Client: The target is a TetR-like C-terminal domain-containing protein from Catenibacterium: MRLLYKIKKDQVYIMNVFHSLNQEEFQDYLSPMIHGLLKMKIEEETQEISIKESDKEFIARFYSYCIVGLLIDWIKDDMKESPELLSDKMSEIMDGCIHRALKRFEIHQN

The starting binder is an antibody Fv: VH: QVQLVQSGGGVVQPGRSLKLSCLASGYSISNSVMNWVKQRPGRGLEWIGRIMVFYNKIHYNQDFKDRFTISRDKSKNTLYLQMNSLRPEDTAVYYCARVEGFTIYDWGQGTLVTVSS VL: DIQMTQSPSTLSASVGDRVTITCKASENILIALSWYQQKPGKAPKLLIYGASNLQTGVPSRFSGSGSGTDFTLTISSLQPDDFATYYCGQNFRRPATFGQGTKVEVK

Predicted structure:
């Protein structure tokens, strides 16, 4: 969410980077940021949930591929859609999805 | 506070192998990009390669790709450099380093490798 | 590969001097240029990132400028702690590459 505003704020620079690198290089630049933000959100949501670290990593990876793909398409389209509108759509689709995924992998204690 | 603590260096004969270690603390390498960098005595810095740990995606400088292998053990928060078929020109200090975006931020203390007959 | 060329290779200076080091990239790297300080027996230390951004804990007498292919590191008033070797480096495109270094030594 805050990531989209940060990217739009730096649009001139981001577009210059996008045009200077090949697609693999640009994806490699963007992906660690997205994965890091997802792991932070997952850690916040698992403070009260017992879940294997490998499952948290898998869930983070699963959603990061989706978000990276959407962001690259948005950047390829010269960021024409507003960050607010794109963020709202992503939030509506993802609302509760990460939490539901975490609960499905929760370890229930004795 | 990020710290990278290196180990595994030493004196070896040509043709032998060494495995260098880089232990991270203050952050998890699972979400990081890490570099290995070589510095020969009295010379500049030379990039060996990098690993995007999350994807286990590794890129090598072509000068090293046939003899050097980067790996990691996420459970030990440790990065490795396997160096095979060592030559006298591999005598150098080797650094591991943490990358964000286009910047190398944190460097390990360096590990000296000496290859002599 | 992007070649990074520093000037000068060695610079003799006195405490209080204004020191300027230049770095040229063989290709446009936008502002993706870093400056590092290295003292004997020590690892490189990041001074400047993104051509002009001062890393936390680095004295304000250090500054960087430039974009594209031409970059400058400036020390406004050289201090005894600043005698060291300085490197520019890019990690914009693979392989990452560094300048040959500039040794700043006592006049």

Where do they meet?

Consultant: On a mostly helical surface. H: and L: mark the antibody's heavy and light chains, each numbered sequentially, and target residues have no prefix. The light chain and H:F102 cover a largely hydrophobic patch of Y13, V17, L21 and Y29. Basic side chains meet the acidic E24, E25 and D28, while CDR-H1 and CDR-H2 lie against P32 and H35. All structures and binding effects here are computed, not measured.

Client: What does H:R50Y/L:L30N do?

Consultant: Predicted affinity decreases sharply. In the starting design, H:R50 forms a salt bridge with D28, and L:L30 rests against Y13, N16 and V17. The mutant has no reliable pose, so its contacts are unknown, but it gives up both a complementary charge and a hydrophobic side chain.

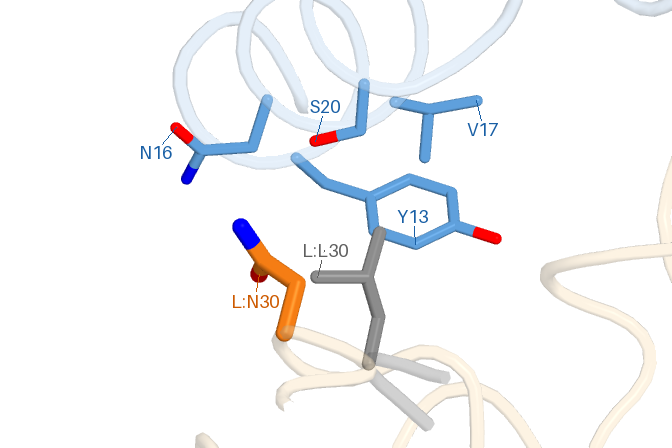
L:L30N beside Y13, N16, V17 and S20, with the old side chain gray, the new one orange and target residues blue. These views use one predicted model apiece and draw its polar contacts as dashes; the text follows the consensus of the predictions, so the two can differ.

Client: And H:G101V/L:R94H?

Consultant: Again there is a large decrease in predicted affinity. H:G101 in CDR-H3 only grazes Y29, while L:R94 in CDR-L3 pairs with E24 and D28. This mutant cannot be placed with confidence either. Valine may crowd the loop, and the mostly neutral histidine is a poor substitute for arginine's charge.

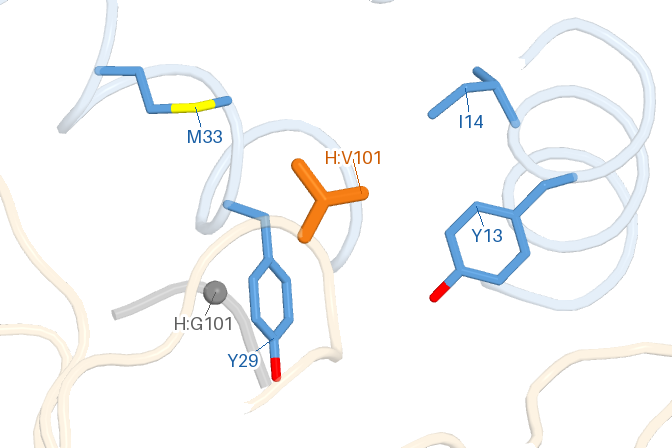
H:G101V with Y13, I14, Y29 and M33.

Client: What about L:L30I/L:A32N, both in CDR-L1?

Consultant: Predicted affinity increases, making this the best design so far, and both edits carry forward. Isoleucine keeps leucine's contacts with Y13, N16 and V17. L:A32 had no lasting contact, whereas asparagine lies against Y13 and hydrogen-bonds to it. That bond plausibly helps, though the two edits' contributions cannot be separated.

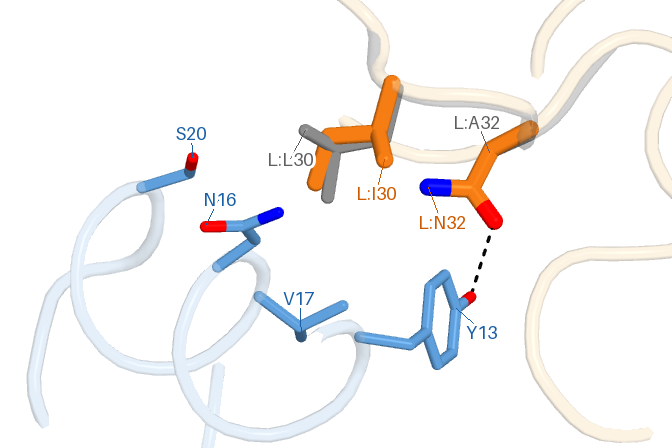
L:L30I/L:A32N with Y13, N16, V17 and S20.

Client: How does H:N31S/H:Y55Q compare with that?

Consultant: It increases predicted affinity further. Serine in CDR-H1 keeps the hydrogen bond to H35, sits snugly against it and adds a bond to the G36 backbone. In CDR-H2, glutamine gives up tyrosine's packing against the target's S31 and Y65, just brushing Y65, but neighboring H:F54 gains contact with S31 and P32. The smaller side chains may let these loops settle closer. With both edits kept, this becomes the best design so far.

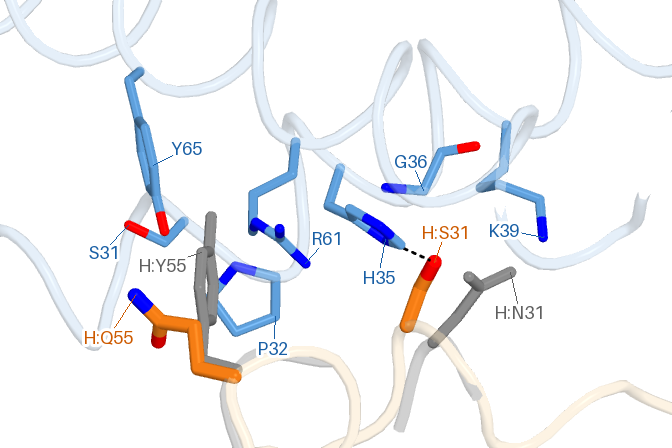
H:N31S/H:Y55Q with the target's S31, P32, H35, G36, K39, R61 and Y65.

Client: What happens with H:F54Y/L:I30T?

Consultant: Predicted affinity decreases steeply, so neither edit is kept. Tyrosine still meets the target's S31 and H35 but trades P32 for R61. Threonine loses N16 and V17 and hardly reaches Y13, and the framework salt bridge from H:K74 to E57 disappears. Both edits add a hydroxyl where nonpolar packing seems to be preferred.

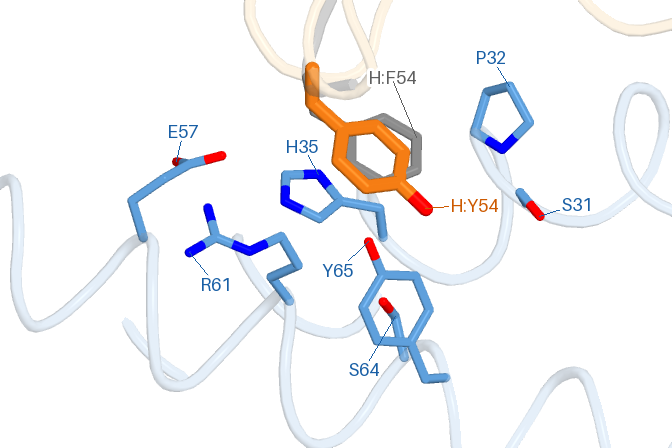
H:F54Y with the target's S31, P32, H35, E57, R61, S64 and Y65.

Client: And H:F102L/L:I31L?

Consultant: The pair decreases predicted affinity. H:F102 in CDR-H3 spans V17, L21 and Y29, but leucine keeps only Y29, probably because it covers less surface than the ring. L:L31 touches Y13 as isoleucine did. H:K74 also loses its bridge to E57.

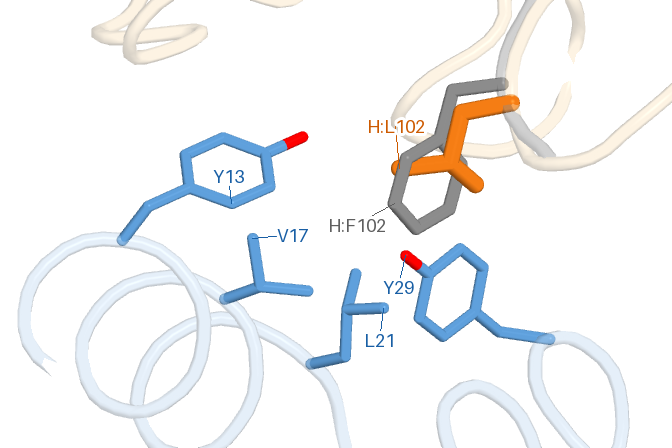
H:F102L with Y13, V17, L21 and Y29.

Client: What of L:F92Y/L:R93N, in CDR-L3?

Consultant: Predicted affinity decreases a great deal. L:F92 covers V17, S20 and L21, and tyrosine exchanges the S20 contact for a hydrogen bond to Y13. L:R93 bonds to the S20 backbone and pairs with E25, while the shorter, neutral asparagine holds nothing steadily. The pose moves, bringing the heavy chain toward Y29 and costing CDR-H1 contacts with P32, H35 and G36.

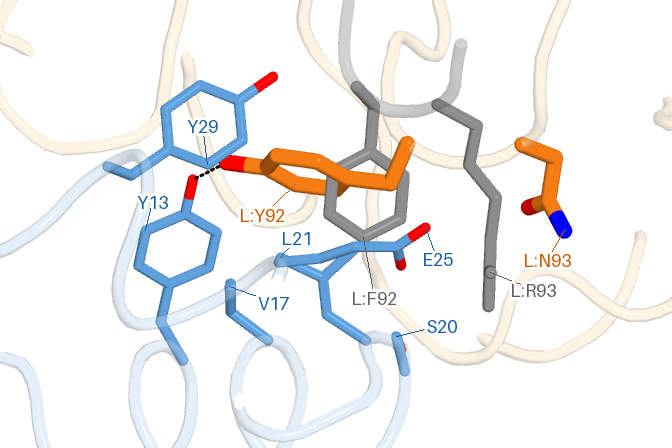
L:F92Y/L:R93N with Y13, V17, S20, L21, E25 and Y29.

Client: How does H:G101V/L:I30L fare?

Consultant: It brings a large decrease in predicted affinity. Valine reaches M33, where glycine only skimmed Y29, but the binder shifts and H:S31 lets go of H35. Of isoleucine's three partners, leucine keeps only N16. Since leucine reached all three in the starting design, I suspect the added bulk at H:101.

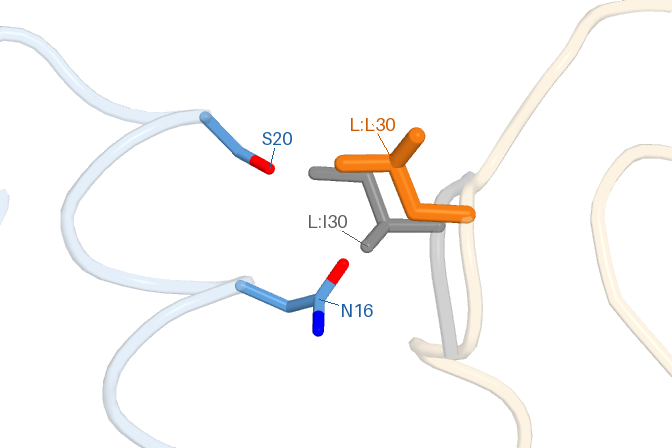
L:I30L with N16 and S20, the earlier binder laid onto the new pose.

Client: And H:K57S/L:R93D?

Consultant: Predicted affinity decreases markedly, and no dependable pose emerges. H:K57 in CDR-H2 forms salt bridges with E24 and D28, which serine cannot do. Aspartate puts a negative charge where L:R93 paired with E25. Both edits probably sit badly with this acidic stretch.

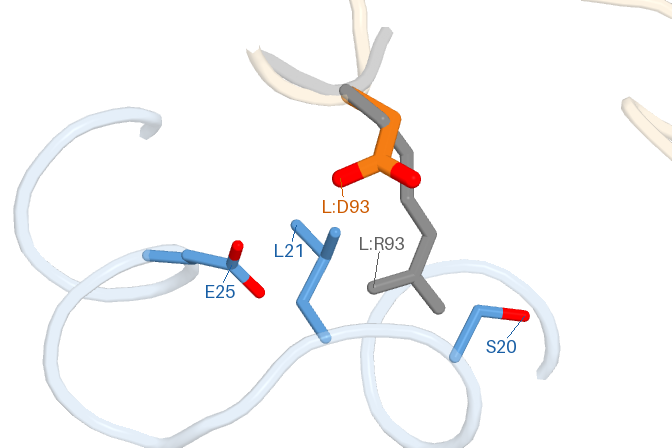
L:R93D with S20, L21 and E25, the mutant laid onto the earlier design's pose.

Client: What does H:S31E/L:I30F give?

Consultant: A steep decrease in predicted affinity. Glutamate still touches H35 and gains a salt bridge to K39, but it loses serine's hydrogen bonds and comes close to the like-charged E57. Phenylalanine lies against N16 and S20, leaving Y13 and V17, perhaps because it is too big for isoleucine's niche. H:M52 and H:F54 also lose P32.

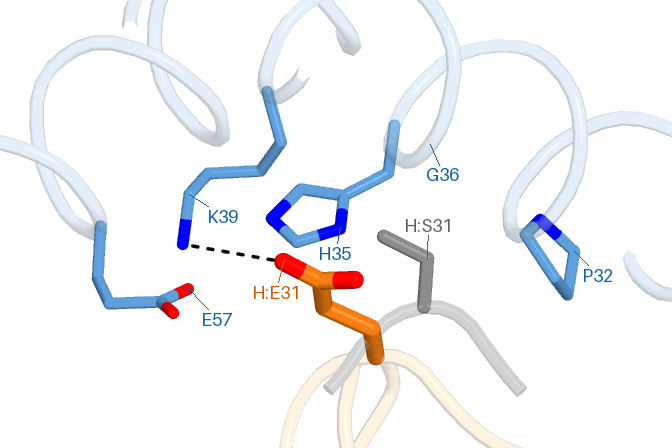
H:S31E with P32, H35, G36, K39 and E57.

Client: What about H:F102I/L:F92L?

Consultant: Predicted affinity decreases heavily. H:I102 keeps V17 and Y29 but loses L21, while L:L92 keeps S20 and L21 but loses V17. The salt bridge from H:R50 to D28 goes too. Smaller aliphatic side chains apparently cannot cover this patch as the two rings do.

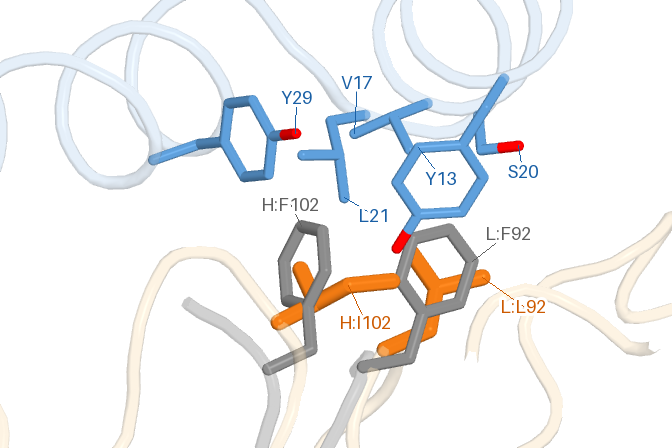
H:F102I/L:F92L with Y13, V17, S20, L21 and Y29.

Client: And L:I30V/L:N32Y?

Consultant: Here predicted affinity decreases. Valine, one carbon smaller than isoleucine, makes only glancing contact with Y13 and S20. Tyrosine reaches V17 but gives up asparagine's packing and hydrogen bond at Y13. L:R94 regains its starting salt bridges to E24 and D28, which seemingly cannot offset the looser hold on Y13 and a lost bond to G36.

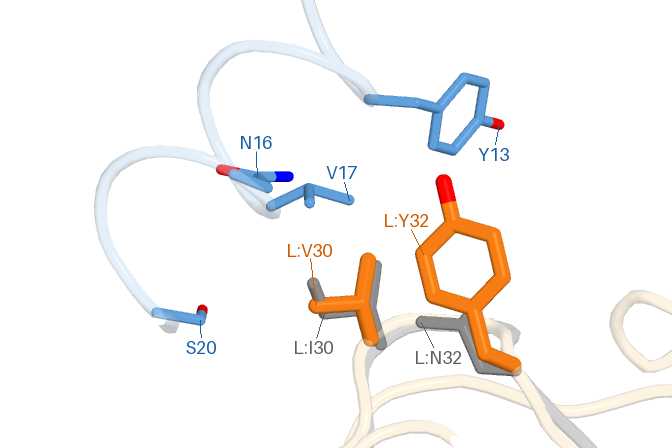
L:I30V/L:N32Y with Y13, N16, V17 and S20.

Client: How about H:S30D/H:F102N?

Consultant: The decrease in predicted affinity is large. H:S30 lies at the rim, lightly touching H35, K39 and E57, and aspartate there sets a negative charge near E57. Its neighbor H:S31 loses H35 and G36. Asparagine at H:102 retains only Y29, and a small polar group is probably a poor partner for V17 and L21.

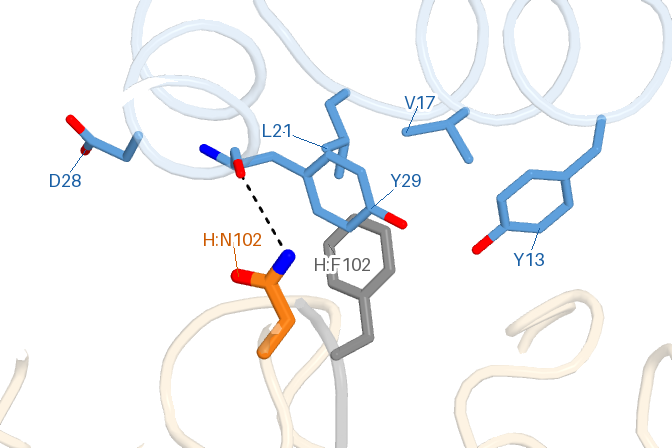
H:F102N with Y13, V17, L21, D28 and Y29.

Client: What happens with H:F102L/L:R93L?

Consultant: Predicted affinity decreases. As before, H:L102 holds Y29 alone, and the bridge from H:K74 to E57 is lost. L:L93 only brushes S20 and L21, and its side chain can make neither of arginine's polar links to S20 and E25. Both mutants containing H:F102L fall short, which suggests that the ring matters.

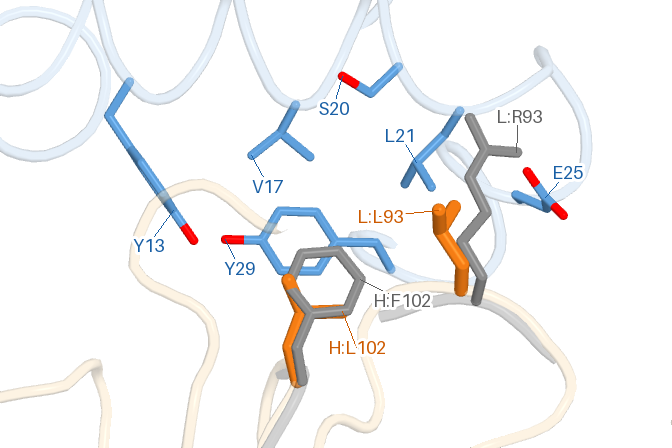
H:F102L/L:R93L with Y13, V17, S20, L21, E25 and Y29.

Client: And H:F54L/H:H59R, in CDR-H2?

Consultant: They decrease predicted affinity substantially. Leucine keeps H35 but loses the target's S31 and P32. H:H59 was just within reach of E24 and D28, and arginine merely grazes E24, forming no salt bridge. The binder shifts toward Y29, and H:R50 loses its bridge to D28. An extra positive charge near the acids does not appear to be enough.

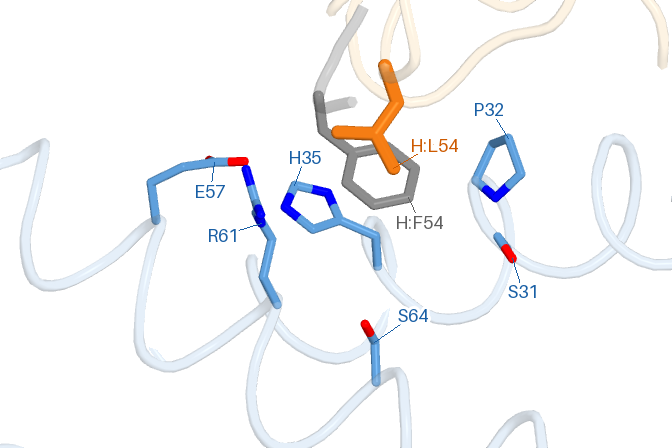
H:F54L with the target's S31, P32, H35, E57, R61 and S64.

Client: What does H:G101R/L:I31M do?

Consultant: Predicted affinity decreases sharply. Unlike glycine, H:R101 forms a salt bridge with D10 and a backbone hydrogen bond to Y13. Methionine, however, leaves isoleucine's place against Y13 and scarcely meets N16. The pose changes and H:R50 no longer pairs with D28, so the new bonds seem to come at the expense of established ones.

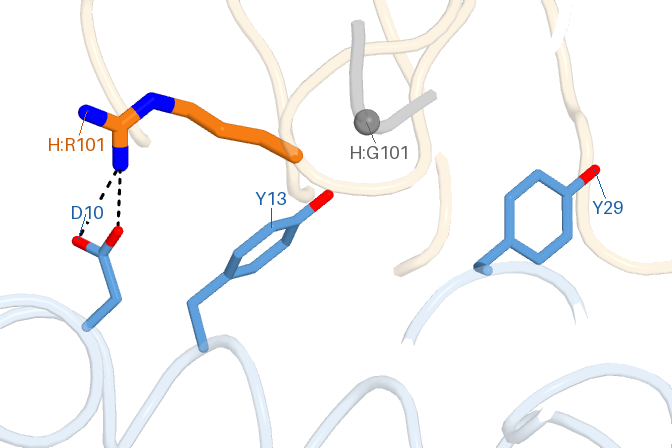
H:G101R with D10, Y13 and Y29.

Client: And H:G101S/L:I31V?

Consultant: This also gives a large decrease in predicted affinity. Serine bonds to Y13 through its backbone, valine moves from Y13 to N16, and the displaced binder loses contacts with D28, P32 and H35. Every replacement of H:G101 accompanies a shifted or uncertain pose. Glycine's size or backbone flexibility may therefore matter, although it is never changed alone.

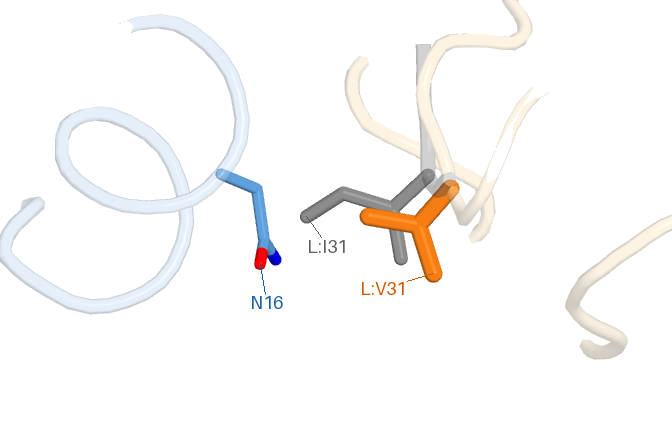
L:I31V with N16, the earlier binder laid onto the new pose.

Client: What about L:I30F/L:R93M?

Consultant: Predicted affinity decreases greatly. Phenylalanine again trades Y13 and V17 for S20 while keeping N16. Methionine is long but uncharged, and it makes only faint contact with S20 and L21 in place of arginine's hydrogen bond and salt bridge. Either loss could contribute.

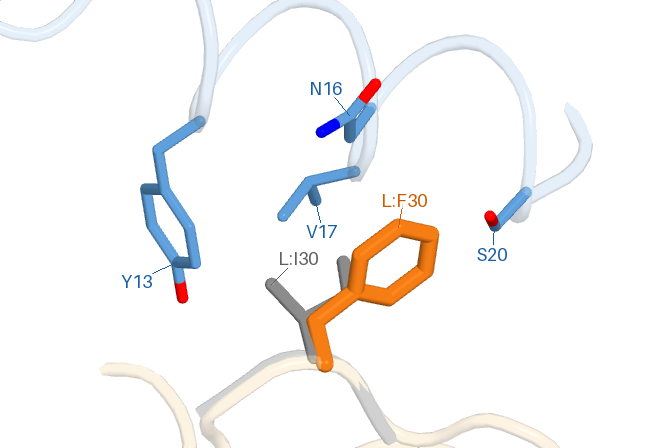
L:I30F with Y13, N16, V17 and S20.

Client: Which design is best overall?

Consultant: The one carrying H:N31S/H:Y55Q/L:L30I/L:A32N. Its predicted affinity is far above that of the starting design, though the modelled interface is only moderately certain.

Its sequence is: VH: QVQLVQSGGGVVQPGRSLKLSCLASGYSISSSVMNWVKQRPGRGLEWIGRIMVFQNKIHYNQDFKDRFTISRDKSKNTLYLQMNSLRPEDTAVYYCARVEGFTIYDWGQGTLVTVSS VL: DIQMTQSPSTLSASVGDRVTITCKASENIIINLSWYQQKPGKAPKLLIYGASNLQTGVPSRFSGSGSGTDFTLTISSLQPDDFATYYCGQNFRRPATFGQGTKVEVK

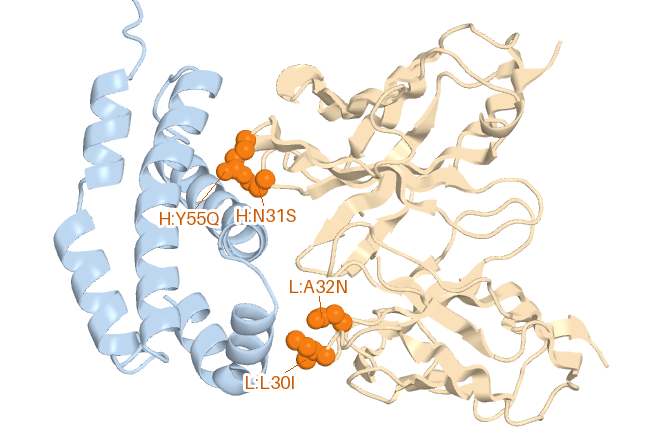
The whole final complex, with the target pale blue, the binder pale orange and side chains that differ from the start as orange spheres.

Client: So what does this target want from a binder?

Consultant: Because the edits come in pairs, preferences at single positions are inferences. Over V17, L21 and Y29, the predictions favor phenylalanines at H:102 and L:92, with glycine at H:101. Around Y13, they favor isoleucines at L:30 and L:31 and a hydrogen-bonding asparagine at L:32.

The acidic stretch suits long, positive side chains: H:R50 for D28, H:K57 for E24 and D28, and L:R93 for E25 and the S20 backbone. Around P32 and H35, the favored arrangement is a small hydrogen-bonding serine at H:31 and nonpolar packing from H:V33, H:M52 and H:F54, with glutamine at H:55. H:K74 adds a salt bridge to E57.

The predictions argue against replacing those phenylalanines or H:G101, putting a polar, smaller or aromatic residue at L:30, removing the positive charges that face the acidic stretch, or placing an acid near E25 or E57. They also disfavor gaining a new bond at the cost of the established packing and pose.